Mutations of a minibinder against a Comamonas morphogenetic protein

The target is a morphogenetic protein from Comamonas, or possibly one domain of it: MKETGLMFKAPLVRAILEGRKTQTRRIVKGVGHDNCIQVRQPGKTKTGVFSHVMDAPKLGLCPMGQPCDRLYVREAHAHHPQFAQIAFRADGEEFEDADGFLWEPKWTPAIHMKKEDARIWLEITGVRVERLQQITDTDCWAEGAITEARPDQFSVHSVIATDGKAYLSPRGAFSSLWESTGGDWAANPWVWVIDFKTISTTGLPA

The starting binder has 79 residues: MEYKVKVTVDLKSGSVVSAEDLKEINRLAQEVLAKLVDEPIDVAELIDKLFKIVEKVLGISKEEFDLVVDVRPADQEIN

Modelled complex:
């Protein structure tokens, strides 16, 4: 069983905790202009063999793992200087220490989170490869990009995204989320699509 | 998914927008919607673009009219 750390920004961590986010997309690295990716053999650093990127999941090339493997969520966090207490940025704006006093955390970036400090553990349920823009409306909800659907004063059917803004479609909300994290929606890259379920929100599962 | 837009314009003067002008406004509105529906453009930006279309077609300012907009998936309209 493989256990891999994966970074999420605070709004997406909240989406996971709220049960809205069950899917994530990460760019497939090393895909050439011919839509091929280098295949690595077990125990070798390079083979000189290439395959079409659509075959990458069955060739075991996903760096995050395969179904039944686990992910732990790396998120912005802070250790209290005196107590065995850890704060997570996704939990809100005001934090209290164990004595009930307001505490102003010095946030440590997600990239520096140790595996032992991770509270959220996920189990991979599916892995596939798609072009980014093949995302469906259902998948946009599963990405956690959307908090609710509502009309506005102009009778516009819209969705409310994690940034609080109304968008015309689920794909519009997701594409905005993608760009807000530094992505280029128009590039329409190949992505790993990871389906998952949350197995713990209180630390390492038993 | 394909979306449809319907725009109506209520002039504060009480005058009625000609059928020809309303047809052109809706044609332009549909073109804008089709390009933007899956883009990272929020509803507020869409509404601003629709106001500008009406201003341009009618040669008036946004203070001279009220805009009524219906945007929905194309498969839901229908009666």
């Amino acid at each position: 069983m493989k256990e891999t750390g994966l970074m999420f920004k605070a709004p997406l961590v909240r989406a996971i905790l709220e049960g809205r986010k069950t899917q994530t997309r990460r760019i497939v690295k090393g895909v050439g202009h011919d839509n091929c990716i280098q295949v690595r053999q077990p125990g070798k650093t390079k083979t000189g063999v290439f395959s079409h990127v659509m075959d990458a999941p069955k060739l075991g090339l996903c760096p995050m793992g395969q179904p039944c493997d686990r992910l732990y969520v790396r998120e912005a966090h802070a250790h209290h200087p005196q107590f065995a207490q850890i704060a997570f940025r996704a939990d809100g704006e005001e934090f209290e220490d164990a004595d009930g006093f307001l505490w102003e955390p010095k946030w440590t970036p997600a990239i520096h989170m140790k595996k032992e400090d991770a509270r959220i553990w996920l189990e991979i349920t599916g892995v596939r490869v798609e072009r980014l823009q093949q995302i469906t409306d259902t998948d946009c909800w599963a990405e956690g990009a959307i908090t609710e659907a509502r009309p506005d004063q102009f009778s516009v059917h819209s969705v409310i995204a994690t940034d609080g803004k109304a968008y015309l479609s689920p794909r519009g909300a997701f594409s905005s989320l993608w760009e807000s994290t530094g992505g280029d929606w128009a590039a329409n890259p190949w992505v790993w699509v990871i389906d998952f379920k949350t197995i713990s929100t209180t630390g390492l599962p038993a | 998914m394909e979306y449809k837009v319907k725009v109506t314009v209520d002039l504060k003067s009480g005058s009625v927008v000609s059928a020809e002008d309303l047809k052109e406004i809706n044609r332009l509105a549909q073109e804008v919607l089709a390009k933007l529906v899956d883009e990272p453009i929020d509803v507020a930006e869409l509404i601003d673009k629709l106001f500008k279309i009406v201003e341009k077609v009618l040669g008036i300012s946004k203070e001279e009219f009220d805009l009524v907009v219906d945007v929905r998936p194309a498969d839901q309209e229908i009666n």

The target site combines two strands, S155 to S158 and K165 to Y167, a loop carrying L168 and S169, and helical residues including R171, S175, S176 and E179. The binder meets it with its two strands, its two helices and the loop joining those helices. Below, residues numbered above 79 belong to the target and all others to the binder.

Every structure and outcome here comes from model prediction, not from experiment. Each mutant is made from, and compared with, the best design so far, called the template.

1. L36->K/V37->A alters the end of the first helix, where L36 grazes target L168 and V37 makes a backbone hydrogen bond to S169. If the binder takes on this pair, its engagement with the target will likely be impaired, so the starting design remains the template. The mutant cannot be placed reliably on the target. Losing hydrophobic bulk beside L168 may be responsible, but neither mutation can be singled out.

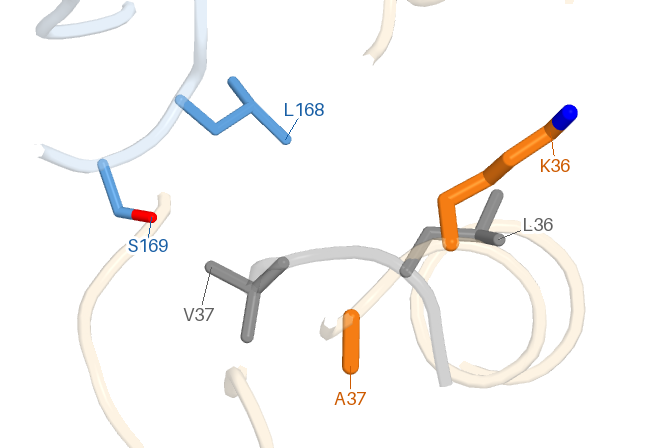
L36->K/V37->A beside target L168 and S169, with old side chains gray, new ones orange and target residues blue. In every panel, a dashed line is a polar contact in that particular model; some don't hold up in repeat predictions, and the text doesn't count them.

2. D42->T/L46->Y changes a loop residue lying against target K165 and Y167 and a second-helix residue resting on L168. Predicted binding goes up sharply, and this mutant becomes the template. T42 and Y46 keep the same partners, while V71 gains a backbone hydrogen bond with S155, and I47 and V69 stop packing against F154. Tyrosine may cover L168 more fully, and the strand pairing may help, but the two mutations' contributions cannot be separated.

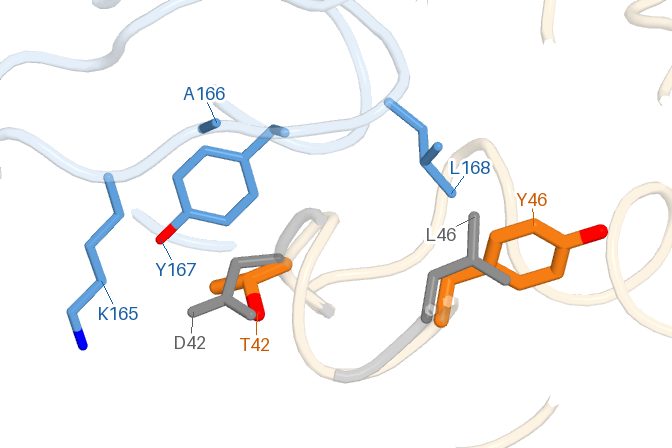
D42->T/L46->Y with target K165, A166, Y167 and L168.

3. E39->Q neutralizes a loop residue that only brushes target G172, S175 and W185. With Q39 in place, the binder is predicted to outperform the template, and the mutation is kept. Glutamine makes the same faint contacts, and binder L33 now settles against L168. Removing a charge plausibly suits a loop that passes near the acidic E179.

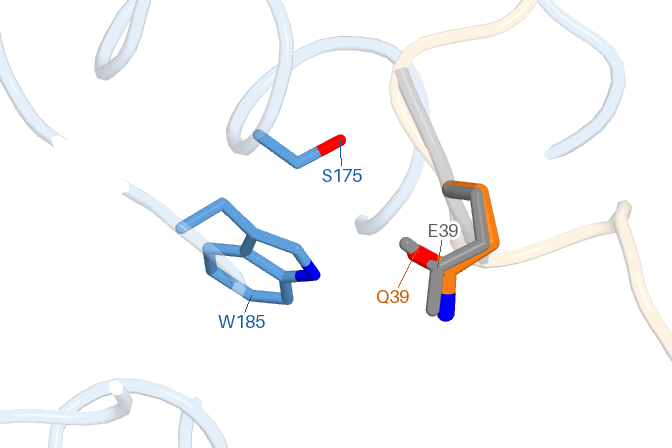
E39->Q with target S175 and W185.

4. T42->Q/D70->N replaces the threonine against target K165 and Y167 and a second-strand aspartate skimming F154 and S155. This mutant's computed binding falls short of the template's, and both mutations are dropped. Q42 retains its partners and N70 still skims S155, so the contacts offer little explanation.

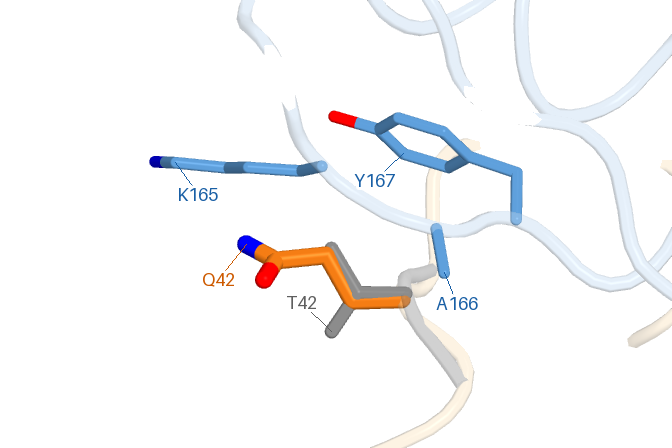
T42->Q with target K165, A166 and Y167.

5. D38->T changes a loop aspartate that hydrogen-bonds to target S169 and lies against R171, forming a salt bridge with it. Predicted binding trails far behind that of the template, which stays. T38 still touches R171 but makes neither polar interaction, and L33 loses its packing with L168. The branched threonine probably cannot put its hydroxyl where aspartate accepts the hydrogen bond.

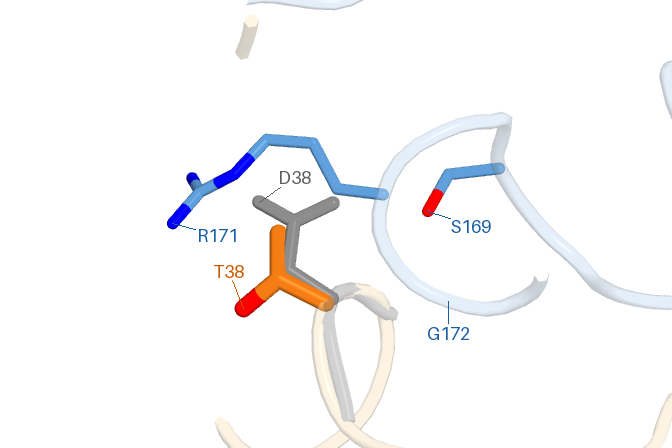
D38->T with target S169, R171 and G172.

6. D38->G/R72->Y removes the side chain that meets target S169 and R171 and replaces a second-strand arginine lying on H157. With these mutations, engagement will likely be severely impaired, and neither is kept. G38 bonds to S169 through backbone, Y72 hardly reaches H157, and V37 no longer packs against L168. Given the threonine mutant, position 38 is a likely contributor, though Y72 may also cost something.

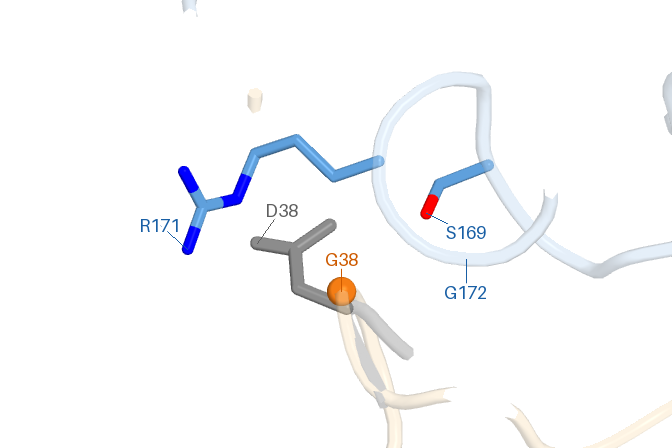
D38->G with target S169, R171 and G172.

7. V69->T puts a hydroxyl on a second-strand residue that sits against target V156. Modelled binding stays about level, and the template is unchanged. T69 only skirts F154, S155 and V156, suggesting that close packing by this side chain adds little.

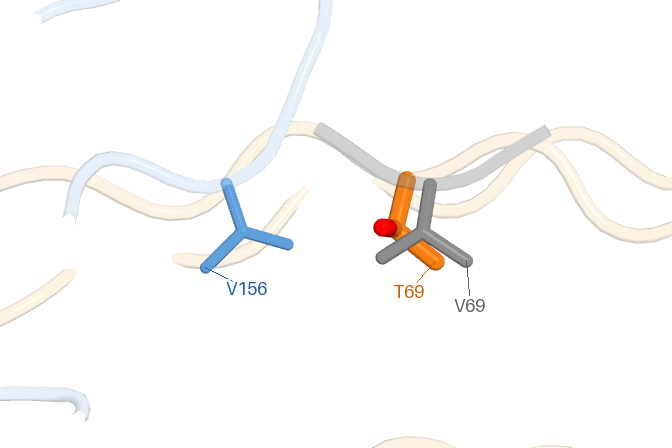
V69->T with target V156.

8. D38->N turns the carboxylate that engages target S169 and R171 into an amide. With N38 in place, the binder is expected to roughly match the template, which keeps D38. Asparagine loses the salt bridge but preserves the S169 hydrogen bond and R171 packing, and adds a backbone hydrogen bond to W185. Shape and hydrogen bonding therefore seem to matter more here than charge.

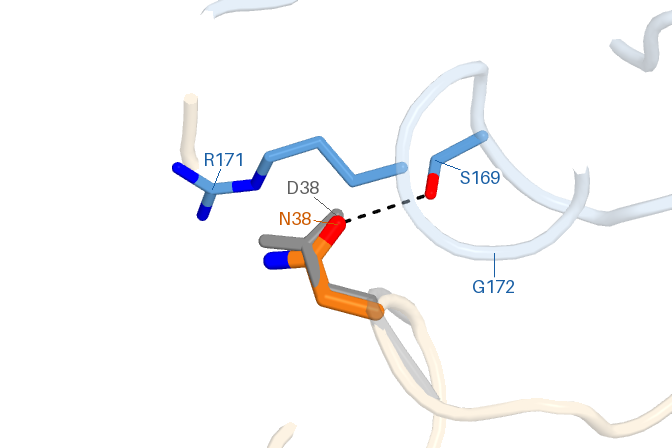
D38->N with target S169, R171 and G172.

9. V43->K alters a second-helix residue nestled among target V156, A166, Y167 and L168, with a backbone hydrogen bond to A166. The mutant is predicted to underperform the template and is set aside. K43 keeps that bond but loses Y167, while L33 leaves L168 and D70 gains contact with S155. A long, charged side chain probably fits this largely hydrophobic patch less well than compact valine.

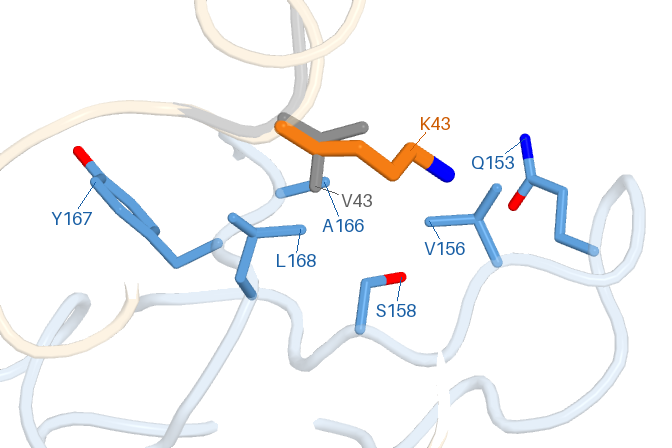
V43->K among target V156, A166, Y167 and L168.

10. Y3->I replaces a first-strand tyrosine resting on target S169. Computed binding trails that of the template, so the mutation is dropped. I3 makes only glancing contact with H157 and L168, and is probably too short to bridge the gap to the target.

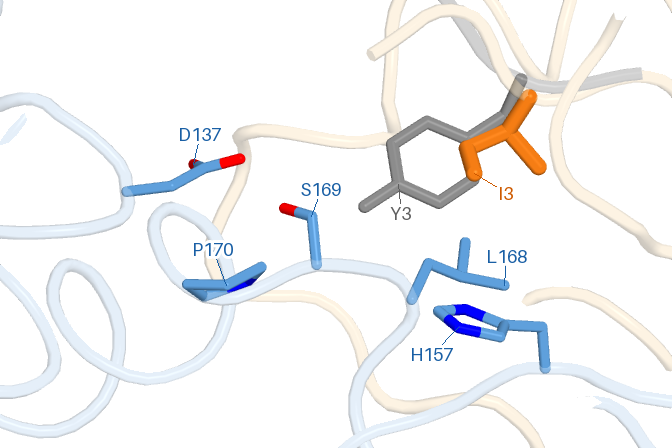
Y3->I with target H157, L168 and S169.

11. D70->E lengthens the acidic residue that lightly touches target F154 and S155. If the binder takes on E70, its engagement will likely be preserved, and the template stands. The contacts remain just as faint, as expected of a peripheral side chain.

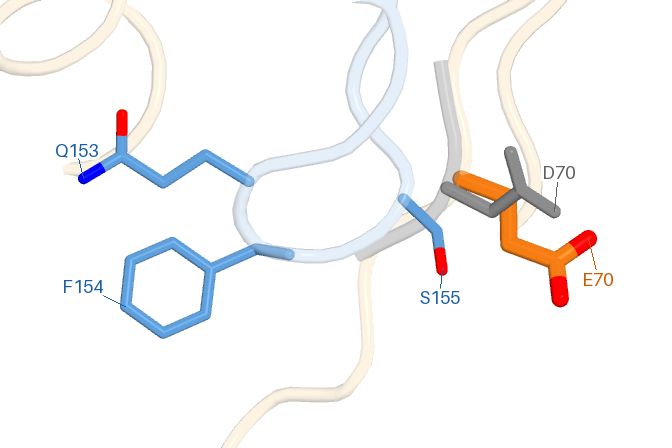
D70->E with target Q153, F154 and S155.

12. D38->E/Q39->I lengthens the partner of target S169 and R171 and replaces the glutamine near G172, S175 and W185. Predicted binding goes down steeply, and the pair is discarded. E38 merely grazes Q133 and W185, and I39 has no consistent partner. V37 loses its S169 bond, and L36 replaces L33 and V37 against L168. Keeping the charge is apparently not enough to hold the loop in place, although either mutation could cause the shift.

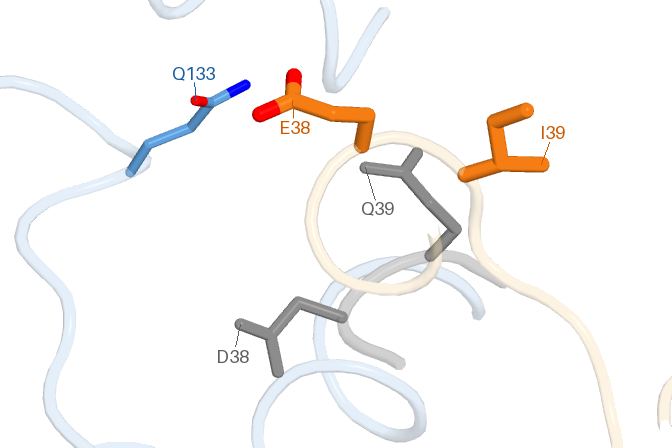
D38->E/Q39->I with target Q133, the old binder superimposed on the new pose.

13. Y3->R/P40->S changes the tyrosine on target S169 and a loop proline seated against S175, S176 and E179. With both in place, the binder is expected to fall far below the template, which is retained. No dependable bound arrangement emerges. Serine may loosen a loop that proline stiffens, but the pair does not isolate that effect.

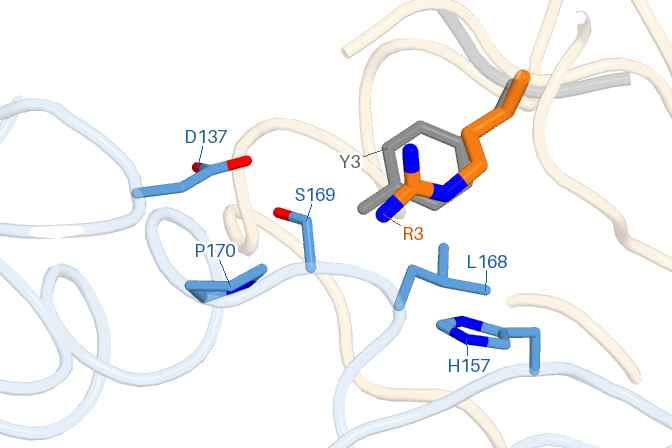
Y3->R with target H157, L168 and S169, the mutant superimposed on the template's pose.

14. I41->T adds polarity to a loop residue in marginal contact with target Y167. The mutant's modelled binding parallels the template's, so I41 stays. T41 just brushes Y167 and L168, suggesting that the interface depends little on this side chain.

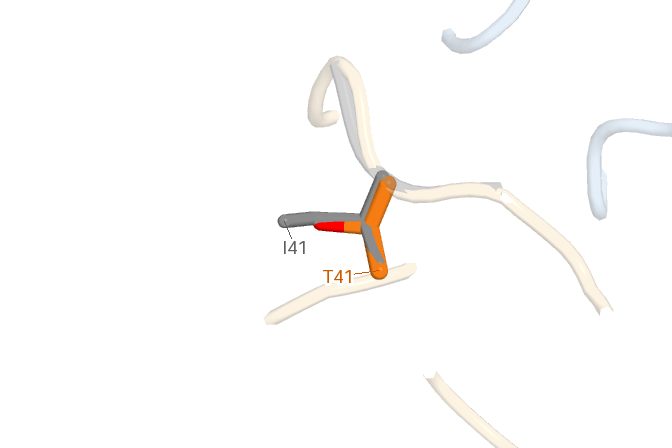
I41->T, with no target residue near enough to be drawn.

15. P40->L replaces only the proline against target S175, S176 and E179. Predicted binding lags far behind that of the template, and proline stays. The mutant has no reliable placement from which to read contacts. As with the serine-containing mutant, the likely loss is proline's backbone restraint, its compact fit against the target helix, or both.

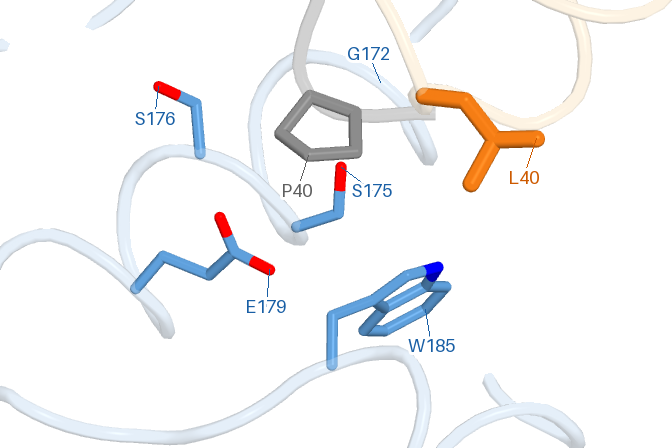
P40->L with target S175, S176 and E179, the mutant superimposed on the template's pose.

16. M1->K/Y3->K changes the terminal methionine, which scarcely touches target D137, and the tyrosine on S169. If the binder takes on both lysines, its engagement will likely be enhanced, and this mutant becomes the template. K1 has no lasting contact, whereas K3 hydrogen-bonds to H157 and to the backbones of H157 and L168. Lysine's reach and terminal amine, which isoleucine lacks, offer a plausible explanation, but neither mutation is tested alone.

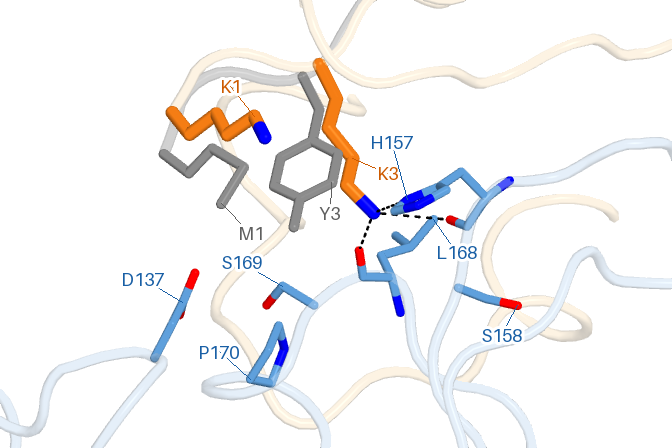
M1->K/Y3->K with target D137, H157, L168 and S169.

The best design carries M1->K/Y3->K/E39->Q/D42->T/L46->Y, has a confidently modelled interface and is predicted to bind far better than the start: KEKKVKVTVDLKSGSVVSAEDLKEINRLAQEVLAKLVDQPITVAEYIDKLFKIVEKVLGISKEEFDLVVDVRPADQEIN

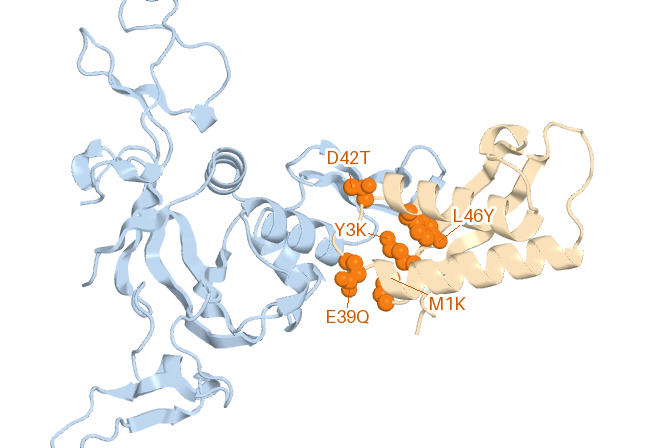
The final complex, with the target pale blue, the binder pale orange and side chains that differ from the start as orange spheres.

Against this target, the predictions favor a well-defined binder loop beside S169 and the following helix. Position 38 needs a short hydrogen-bonding side chain, aspartate or asparagine. Position 39 does better with glutamine than glutamate, and position 40 with proline. The hydrophobic surface from V156 to L168 favors compact V43, with L33, V37 and Y46 gathered around L168, while V71 pairs its backbone with S155 and H157. T42 with Y46, and K1 with K3, are favored as pairs, K3 supplying hydrogen bonds to the target backbone.

Positions 41, 69 and 70 tolerate the single substitutions tried. The predictions argue against threonine at 38, leucine at 40, lysine at 43 and isoleucine at 3, and against the paired mutations that put glycine or glutamate at 38, serine at 40 or glutamine at 42, or strip hydrophobic bulk from 36 and 37.